Engineer: What is the target?

Analyst: It is the sulfur carrier subunit of molybdopterin synthase from Chloroflexota. The site combines strands, nearby loops and a bit of helix.

Engineer: Here is the target sequence: MQGDDRAFVTLRLPATLSTFSSGKGQIALRADTIKELLAEVKQQYPQLWERLCDEQGSLRPDVKMFVDNEVITGYQDMELTSGQEVIVLPAITPRS

And the starting minibinder, 92 residues long: MSLEEFSPEEIIEMGKKMLEIVENMSDEEYIRLYKDAHGDAGMNMLEFLALIKEAEEEEDPEERAEIEREIYEILEKYKDSFLKIAKKFLSR

The predicted pose of the binder on its target:
């Protein structure tokens, strides 16, 4: 992937999801936006993508995704810069 | 002089107390808990809490037992860090 100018970001994952990223608790991806990041996950780690996203491409309700201190909704597209970490945490607020 | 270690069941009970508080956190408080627990240790603690909640909500005994197995597995790996985090968090 030489010559890719997109931001170099790290996706950090819970242990239960690292199975779908070849056992890695964090993976490096190039993406300038959250939409691009999820598309890269879908292309490179399709089983991880299926655990993060529903059929519509929105984040599933049992995970939360953060950049810095801001939560990412499945609708919101946000610009990324190199060196940022995108953090996937389990959602602990149950549906009932 | 070293005293007794906390049993797994005692650490799970501490986790249940943390869970009651964490369930009501704003997103800002939640990510801060993760960051204050030093990244990877915070991730593992939050995963531990999420498993406890899942086990409490599961009505099928066989599925609940599988979740409980996962709880004990993660606890065996990370119990010292969980204990440190839980003691600090609950001592407020």
């Amino acid at each position: 992937m030489q010559g890719d100018d997109r931001a170099f970001v790290t996706l950090r994952l819970p242990a239960t999801l690292s199975t779908f990223s070849s056992g890695k608790g964090q993976i490096a991806l190039r993406a300038d936006t959250i939409k691009e990041l999820l598309a890269e996950v879908k292309q490179q780690y399709p089983q991880l993508w299926e655990r993060l996203c529903d059929e519509q491409g929105s984040l599933r309700p049992d995970v939360k995704m953060f950049v810095d201190n801001e939560v990412i909704t499945g609708y919101q597209d946000m610009e990324l810069t190199s060196g940022q970490e995108v953090i996937v945490l389990p959602a602990i607020t149950p549906r009932s | 002089m070293s005293l007794e270690e906390f049993s797994p069941e005692e650490i799970i009970e501490m986790g249940k107390k943390m869970l009651e508080i964490v369930e009501n956190m704003s997103d800002e408080e939640y990510i801060r808990l993760y960051k204050d627990a030093h990244g990877d240790a915070g991730m593992n603690m939050l995963e531990f809490l999420a498993l406890i909640k899942e086990a409490e909500e599961e009505e099928d005994p066989e599925e609940r037992a599988e979740i409980e197995r996962e709880i004990y597995e993660i606890l065996e790996k990370y119990k010292d860090s969980f204990l440190k985090i839980a003691k600090k968090f609950l001592s407020r």

How do they meet?

Analyst: The binder's second helix lies against target Lys64, Phe66 and Leu89, while its third reaches Pro14 through Thr16, Pro90 and Ile92. Every structure and every shift in binding here comes from prediction, not measurement.

Engineer: Take the binder change I31T. Ile31 rests on target Phe66 and Asn69.

Analyst: It ranks far worse. Threonine keeps only Phe66, and binder Asp27 and Tyr30 lose that ring. A smaller, polar side chain probably covers this patch poorly.

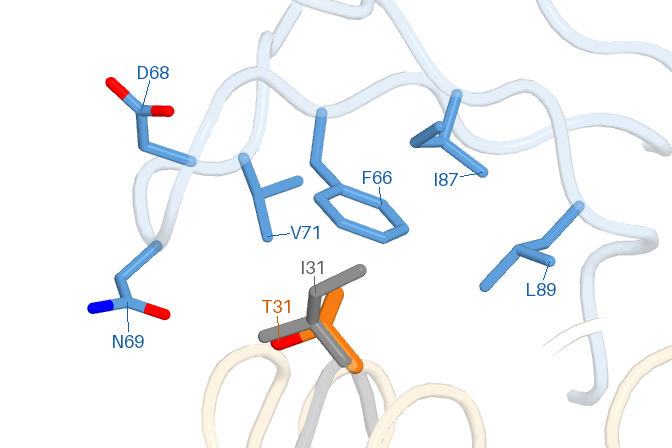
I31T near Phe66 and Asn69, with the old side chain gray, the new one orange and target residues blue. Dashes in these pictures mark polar contacts in a single prediction; the discussion ignores those that don't recur across predictions.

Engineer: What about E57V? Glu57 has no steady contact with the target.

Analyst: It is predicted to be harmless, but brings no gain. Valine makes no lasting contact either, and the baseline stays.

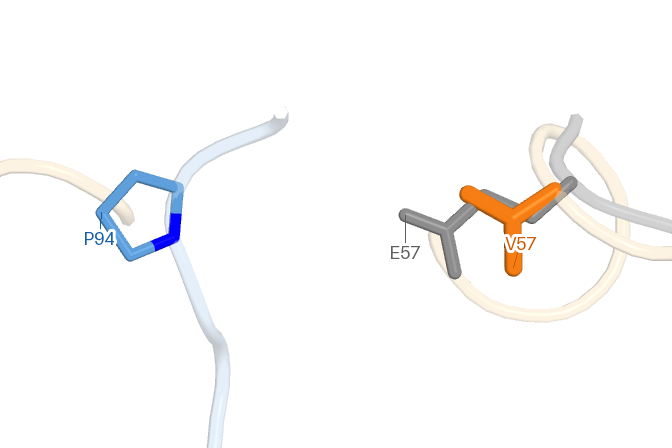
E57V, with target Pro94.

Engineer: And L49E, where the leucine only grazes target Ile92?

Analyst: That ranks far worse, and no reliable bound arrangement emerges. A charge may be costly in a hydrophobic spot, or may disturb the binder's own packing.

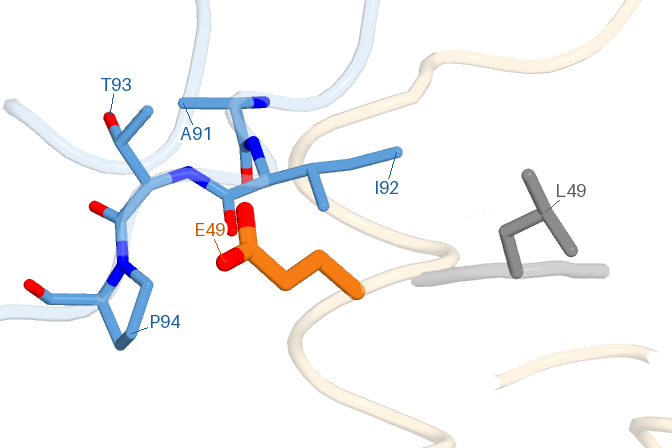
L49E laid onto the baseline pose, near target Ile92 and Thr93.

Engineer: How does N24Y fare? Asn24 has no regular partner on the target.

Analyst: It is predicted to stabilize the complex and becomes the baseline. Tyrosine lies against target Pro94, and binder Glu23 now meets Thr93. Aromatic rings pack well on proline, which may explain the gain.

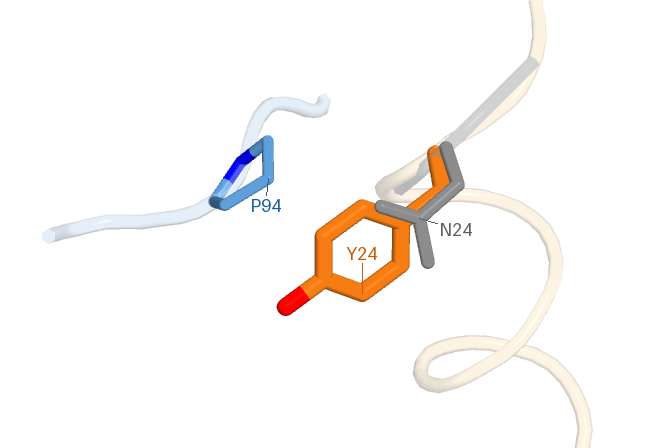
N24Y, with target Pro94.

Engineer: Now Y30K with E47D. Tyr30 contacts target Phe66, Leu89 and Ile92 and hydrogen-bonds to the Pro90 backbone. Glu47 lies along Pro14, Ala15 and Thr16, hydrogen-bonding to the last two.

Analyst: The pair ranks far worse. Lysine trades the ring's contacts for a hydrogen bond to the Ile92 backbone, and the shorter aspartate misses Thr16. Either loss could be responsible.

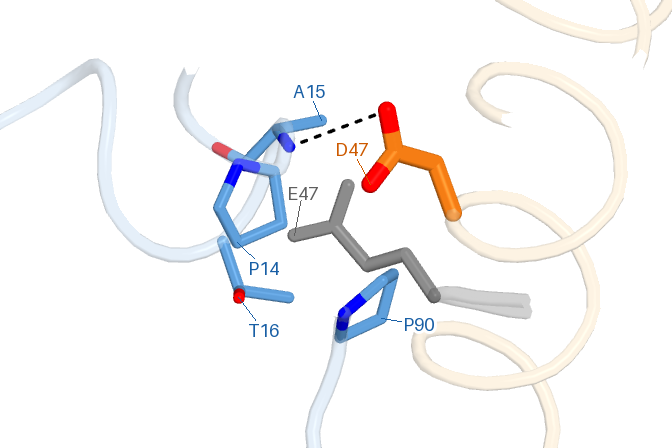
E47D, with target Pro14, Ala15 and Thr16.

Engineer: What of M43I? Met43 sits against target Leu13, Pro14 and Leu89.

Analyst: It is predicted to be harmful. Isoleucine holds Pro14 and Leu89 but loses Leu13, probably because it lacks methionine's flexible reach.

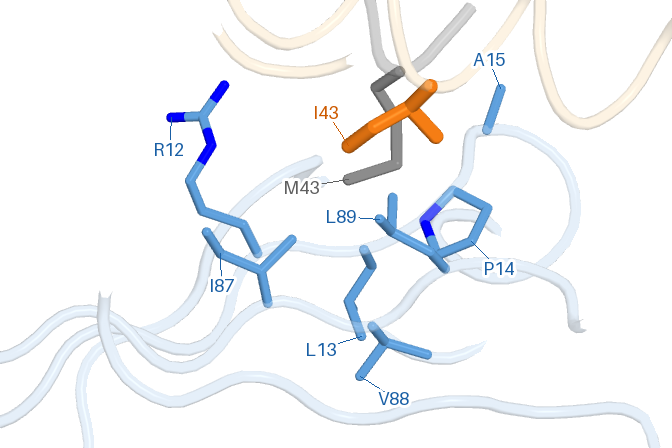
M43I, with target Leu13, Pro14 and Leu89.

Engineer: And L19M? Leu19 just brushes target Ile92.

Analyst: It ranks far worse. Methionine's contact is equally faint, so that explains little. Binder Tyr30 loses Ile92 and Tyr34 loses its hydrogen bond to target Arg12, suggesting an indirect shift in packing.

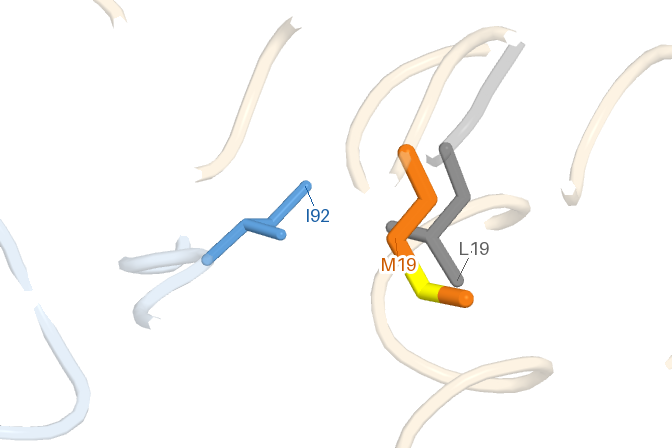
L19M, with target Ile92.

Engineer: Back to Leu49 and its light contact with target Ile92: what does L49K do?

Analyst: It is predicted to be strongly destabilizing, and the binder's placement is again uncertain. With both charges faring badly, this position seems to need a nonpolar side chain.

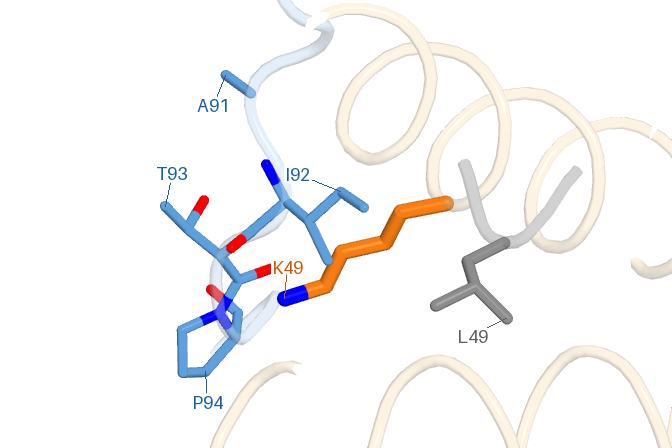
L49K laid onto the baseline pose, near target Ile92 and Thr93.

Engineer: Consider E4S with K53Q. Glu4 has no steady target contact, while Lys53 leans on target Thr93 and hydrogen-bonds to its backbone.

Analyst: This candidate ranks better, and both changes enter the baseline. Ser4 stays out of the interface. Gln53 keeps the hydrogen bond and packs against target Arg95. Removing a positive charge near arginine may help, though neither change is tested alone.

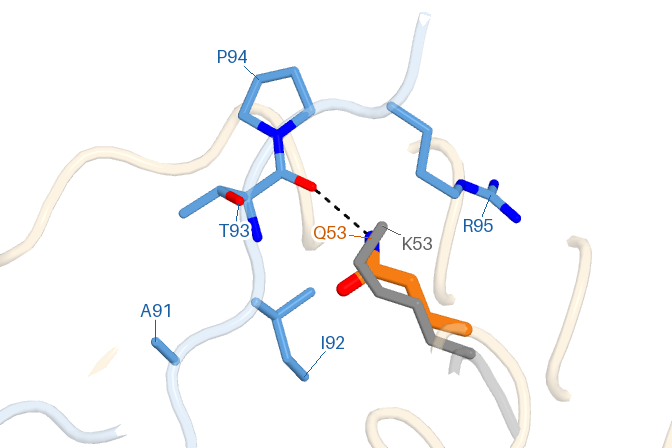
K53Q, with target Thr93 and Arg95.

Engineer: How about Y34W with E47A? Tyr34 hydrogen-bonds to target Arg12 and covers Ile87 and Leu89. Glu47 touches Pro14 and hydrogen-bonds to Ala15 and Thr16.

Analyst: Together they rank far worse. Tryptophan contacts Arg12 and Ile87 but gives up Leu89 and the hydrogen bond. Alanine merely touches Thr16. Extra bulk, lost hydrogen bonds or both could be the cause.

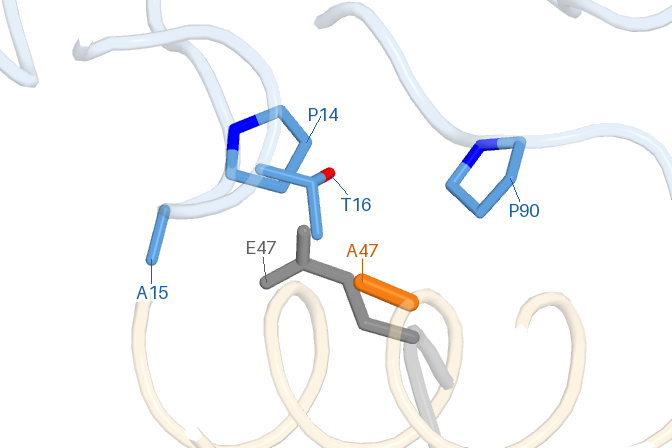
E47A, with target Pro14, Ala15 and Thr16.

Engineer: And Y34A alone, replacing that same tyrosine against target Arg12, Ile87 and Leu89?

Analyst: It is predicted to be helpful and is carried forward. Alanine retains only Leu89, but binder Ile31 now reaches Ile87, the Gly39 backbone hydrogen-bonds to Arg12, and Asn44 bonds to the Ala15 backbone. Binder Asp40 loses its salt bridge to Arg12, and Glu47 lets go of Ala15. Removing the ring may let the surrounding residues settle into a better fit.

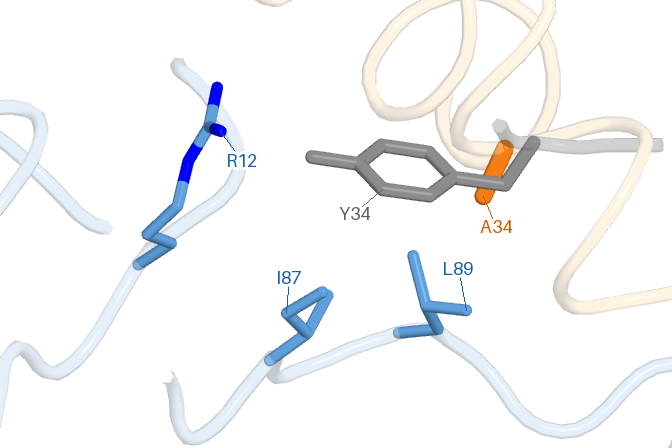
Y34A, with target Arg12, Ile87 and Leu89.

Engineer: What happens with I31L and L46I? Ile31 now contacts target Phe66, Asn69 and Ile87, and Leu46 contacts Leu89.

Analyst: The candidate ranks far worse. Leu31 misses Ile87, Ile46 shifts from Leu89 to Pro90, and binder Gly39 loses its bond to Arg12. Both changes preserve size and hydrophobicity, so shape probably matters.

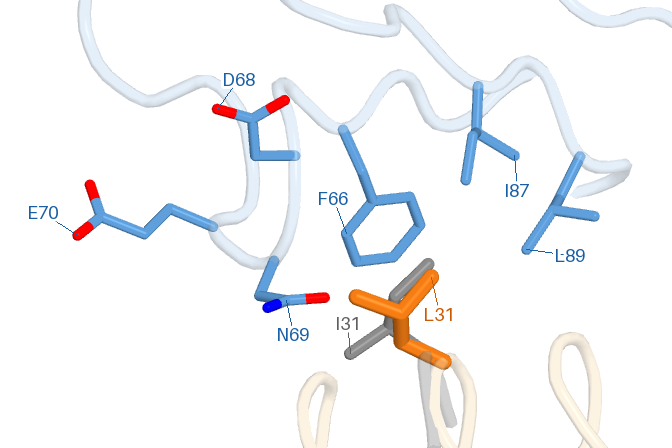
I31L, with target Phe66, Asn69 and Ile87.

Engineer: And I21R? Ile21 makes no sustained contact with the target.

Analyst: It ranks about level with the baseline, which stays. Arginine finds no partner there either.

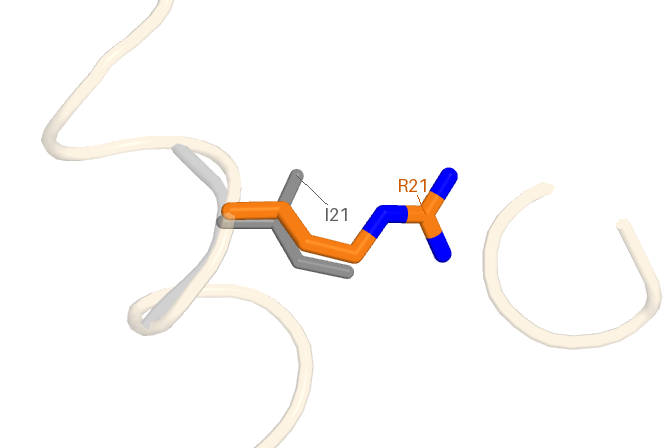
I21R, with no target residue close enough to draw.

Engineer: What about L46I by itself, replacing the leucine on target Leu89?

Analyst: It ranks worse, although isoleucine keeps Leu89 and adds Pro90. The contacts don't explain that, but branching next to the backbone may suit the helix less well. The earlier pair's larger drop suggests I31L carries its own cost.

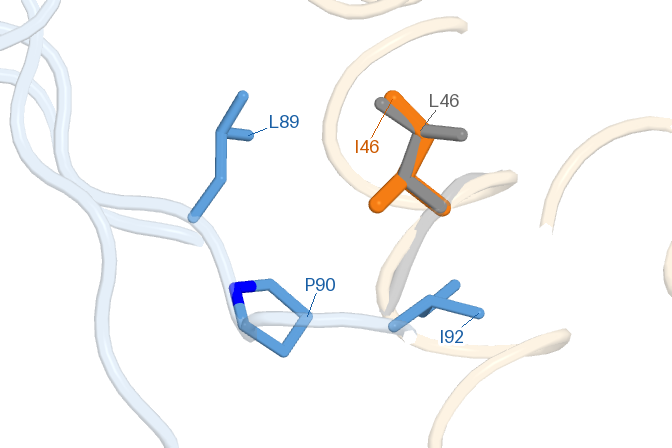
L46I, with target Leu89 and Pro90.

Engineer: Take I31V with A50V. Ile31 touches target Phe66, Asn69 and Ile87, and Ala50 sits against Pro90 and Ile92.

Analyst: They are predicted to destabilize the complex markedly. Val31 falls short of Ile87, while Val50 keeps alanine's partners but may crowd them. Their effects can't be separated.

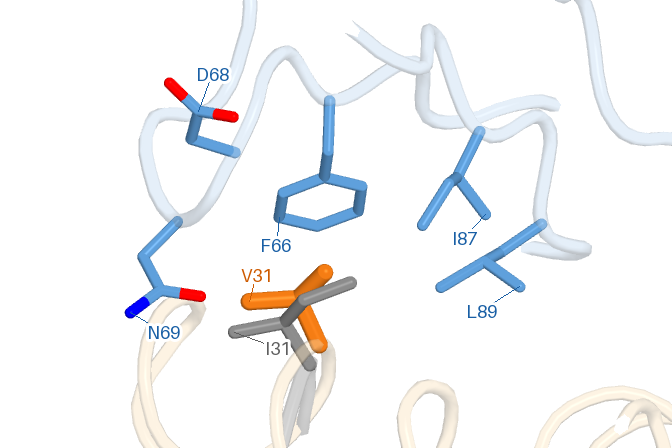
I31V, with target Phe66, Asn69 and Ile87.

Engineer: How does Y24W do, given that Tyr24 lies on target Pro94?

Analyst: It is predicted to be neutral, so tyrosine stays. Tryptophan covers the same proline, and the larger ring apparently adds nothing.

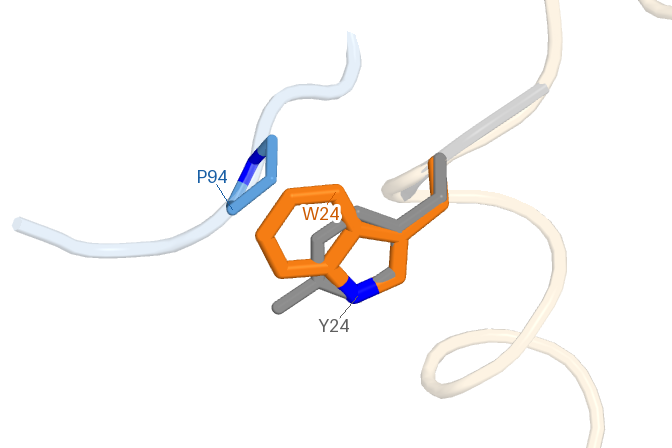
Y24W, with target Pro94.

Engineer: And E23F with I31W? Glu23 contacts target Thr93 and Pro94, and Ile31 has Phe66, Asn69 and Ile87.

Analyst: The combination ranks worse. Phe23 adds Ile92, but binder Tyr24 loses Pro94. Trp31 gives up Ile87 for Asp68, hydrogen-bonding to its backbone. Binder Lys35 loses its bonds to Asp68 and Asn69, gaining a salt bridge to Glu85 but approaching the like-charged Arg12. The big rings may displace useful neighbors, though neither can be singled out.

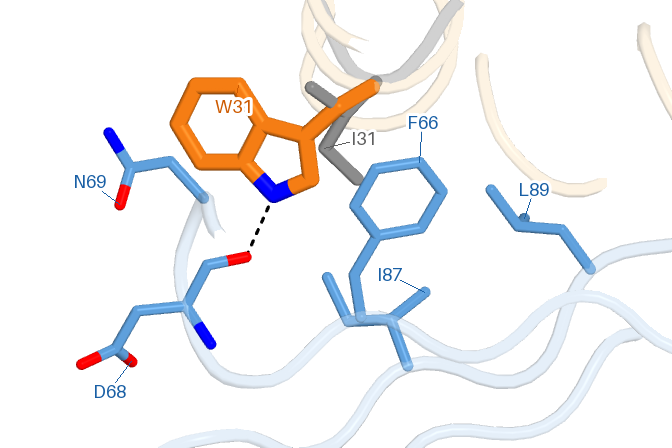
I31W, with target Phe66, Asp68 and Asn69.

Engineer: Which design comes out best overall?

Analyst: The one carrying E4S, N24Y, Y34A and K53Q. It ranks far better than the start, and its interface is predicted with confidence.

Its sequence is: MSLSEFSPEEIIEMGKKMLEIVEYMSDEEYIRLAKDAHGDAGMNMLEFLALIQEAEEEEDPEERAEIEREIYEILEKYKDSFLKIAKKFLSR

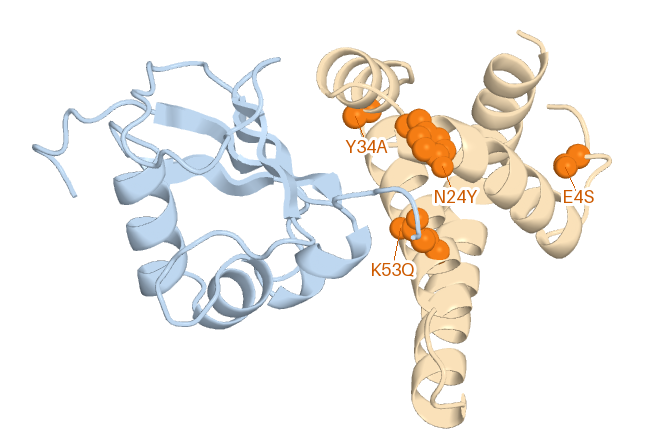
The final complex, with the target pale blue, the binder pale orange and side chains that differ from the start as orange spheres.

Engineer: So what does this target want from a binder?

Analyst: The predictions favor closely fitted hydrophobic packing over target Phe66, Ile87, Leu89, Pro90 and Ile92. Binder Tyr30, Ile31, Met43, Leu46 and Ala50 supply it, with a small alanine at 34 and leucines at 19 and 49 in apparent support. They also favor an aromatic ring at 24 against target Pro94, and possibly a neutral glutamine at 53 beside Arg95.

Around that core, the best model pairs binder Asp27 with target Lys64, Lys35 with Asp68 and Asn69, and Glu47 with Thr16. The predictions argue against charge at 49 and against casual swaps among similar hydrophobic residues at 19, 43 and 46. Every candidate that replaces Ile31 or shortens Glu47 ranks lower, although most carry another change too.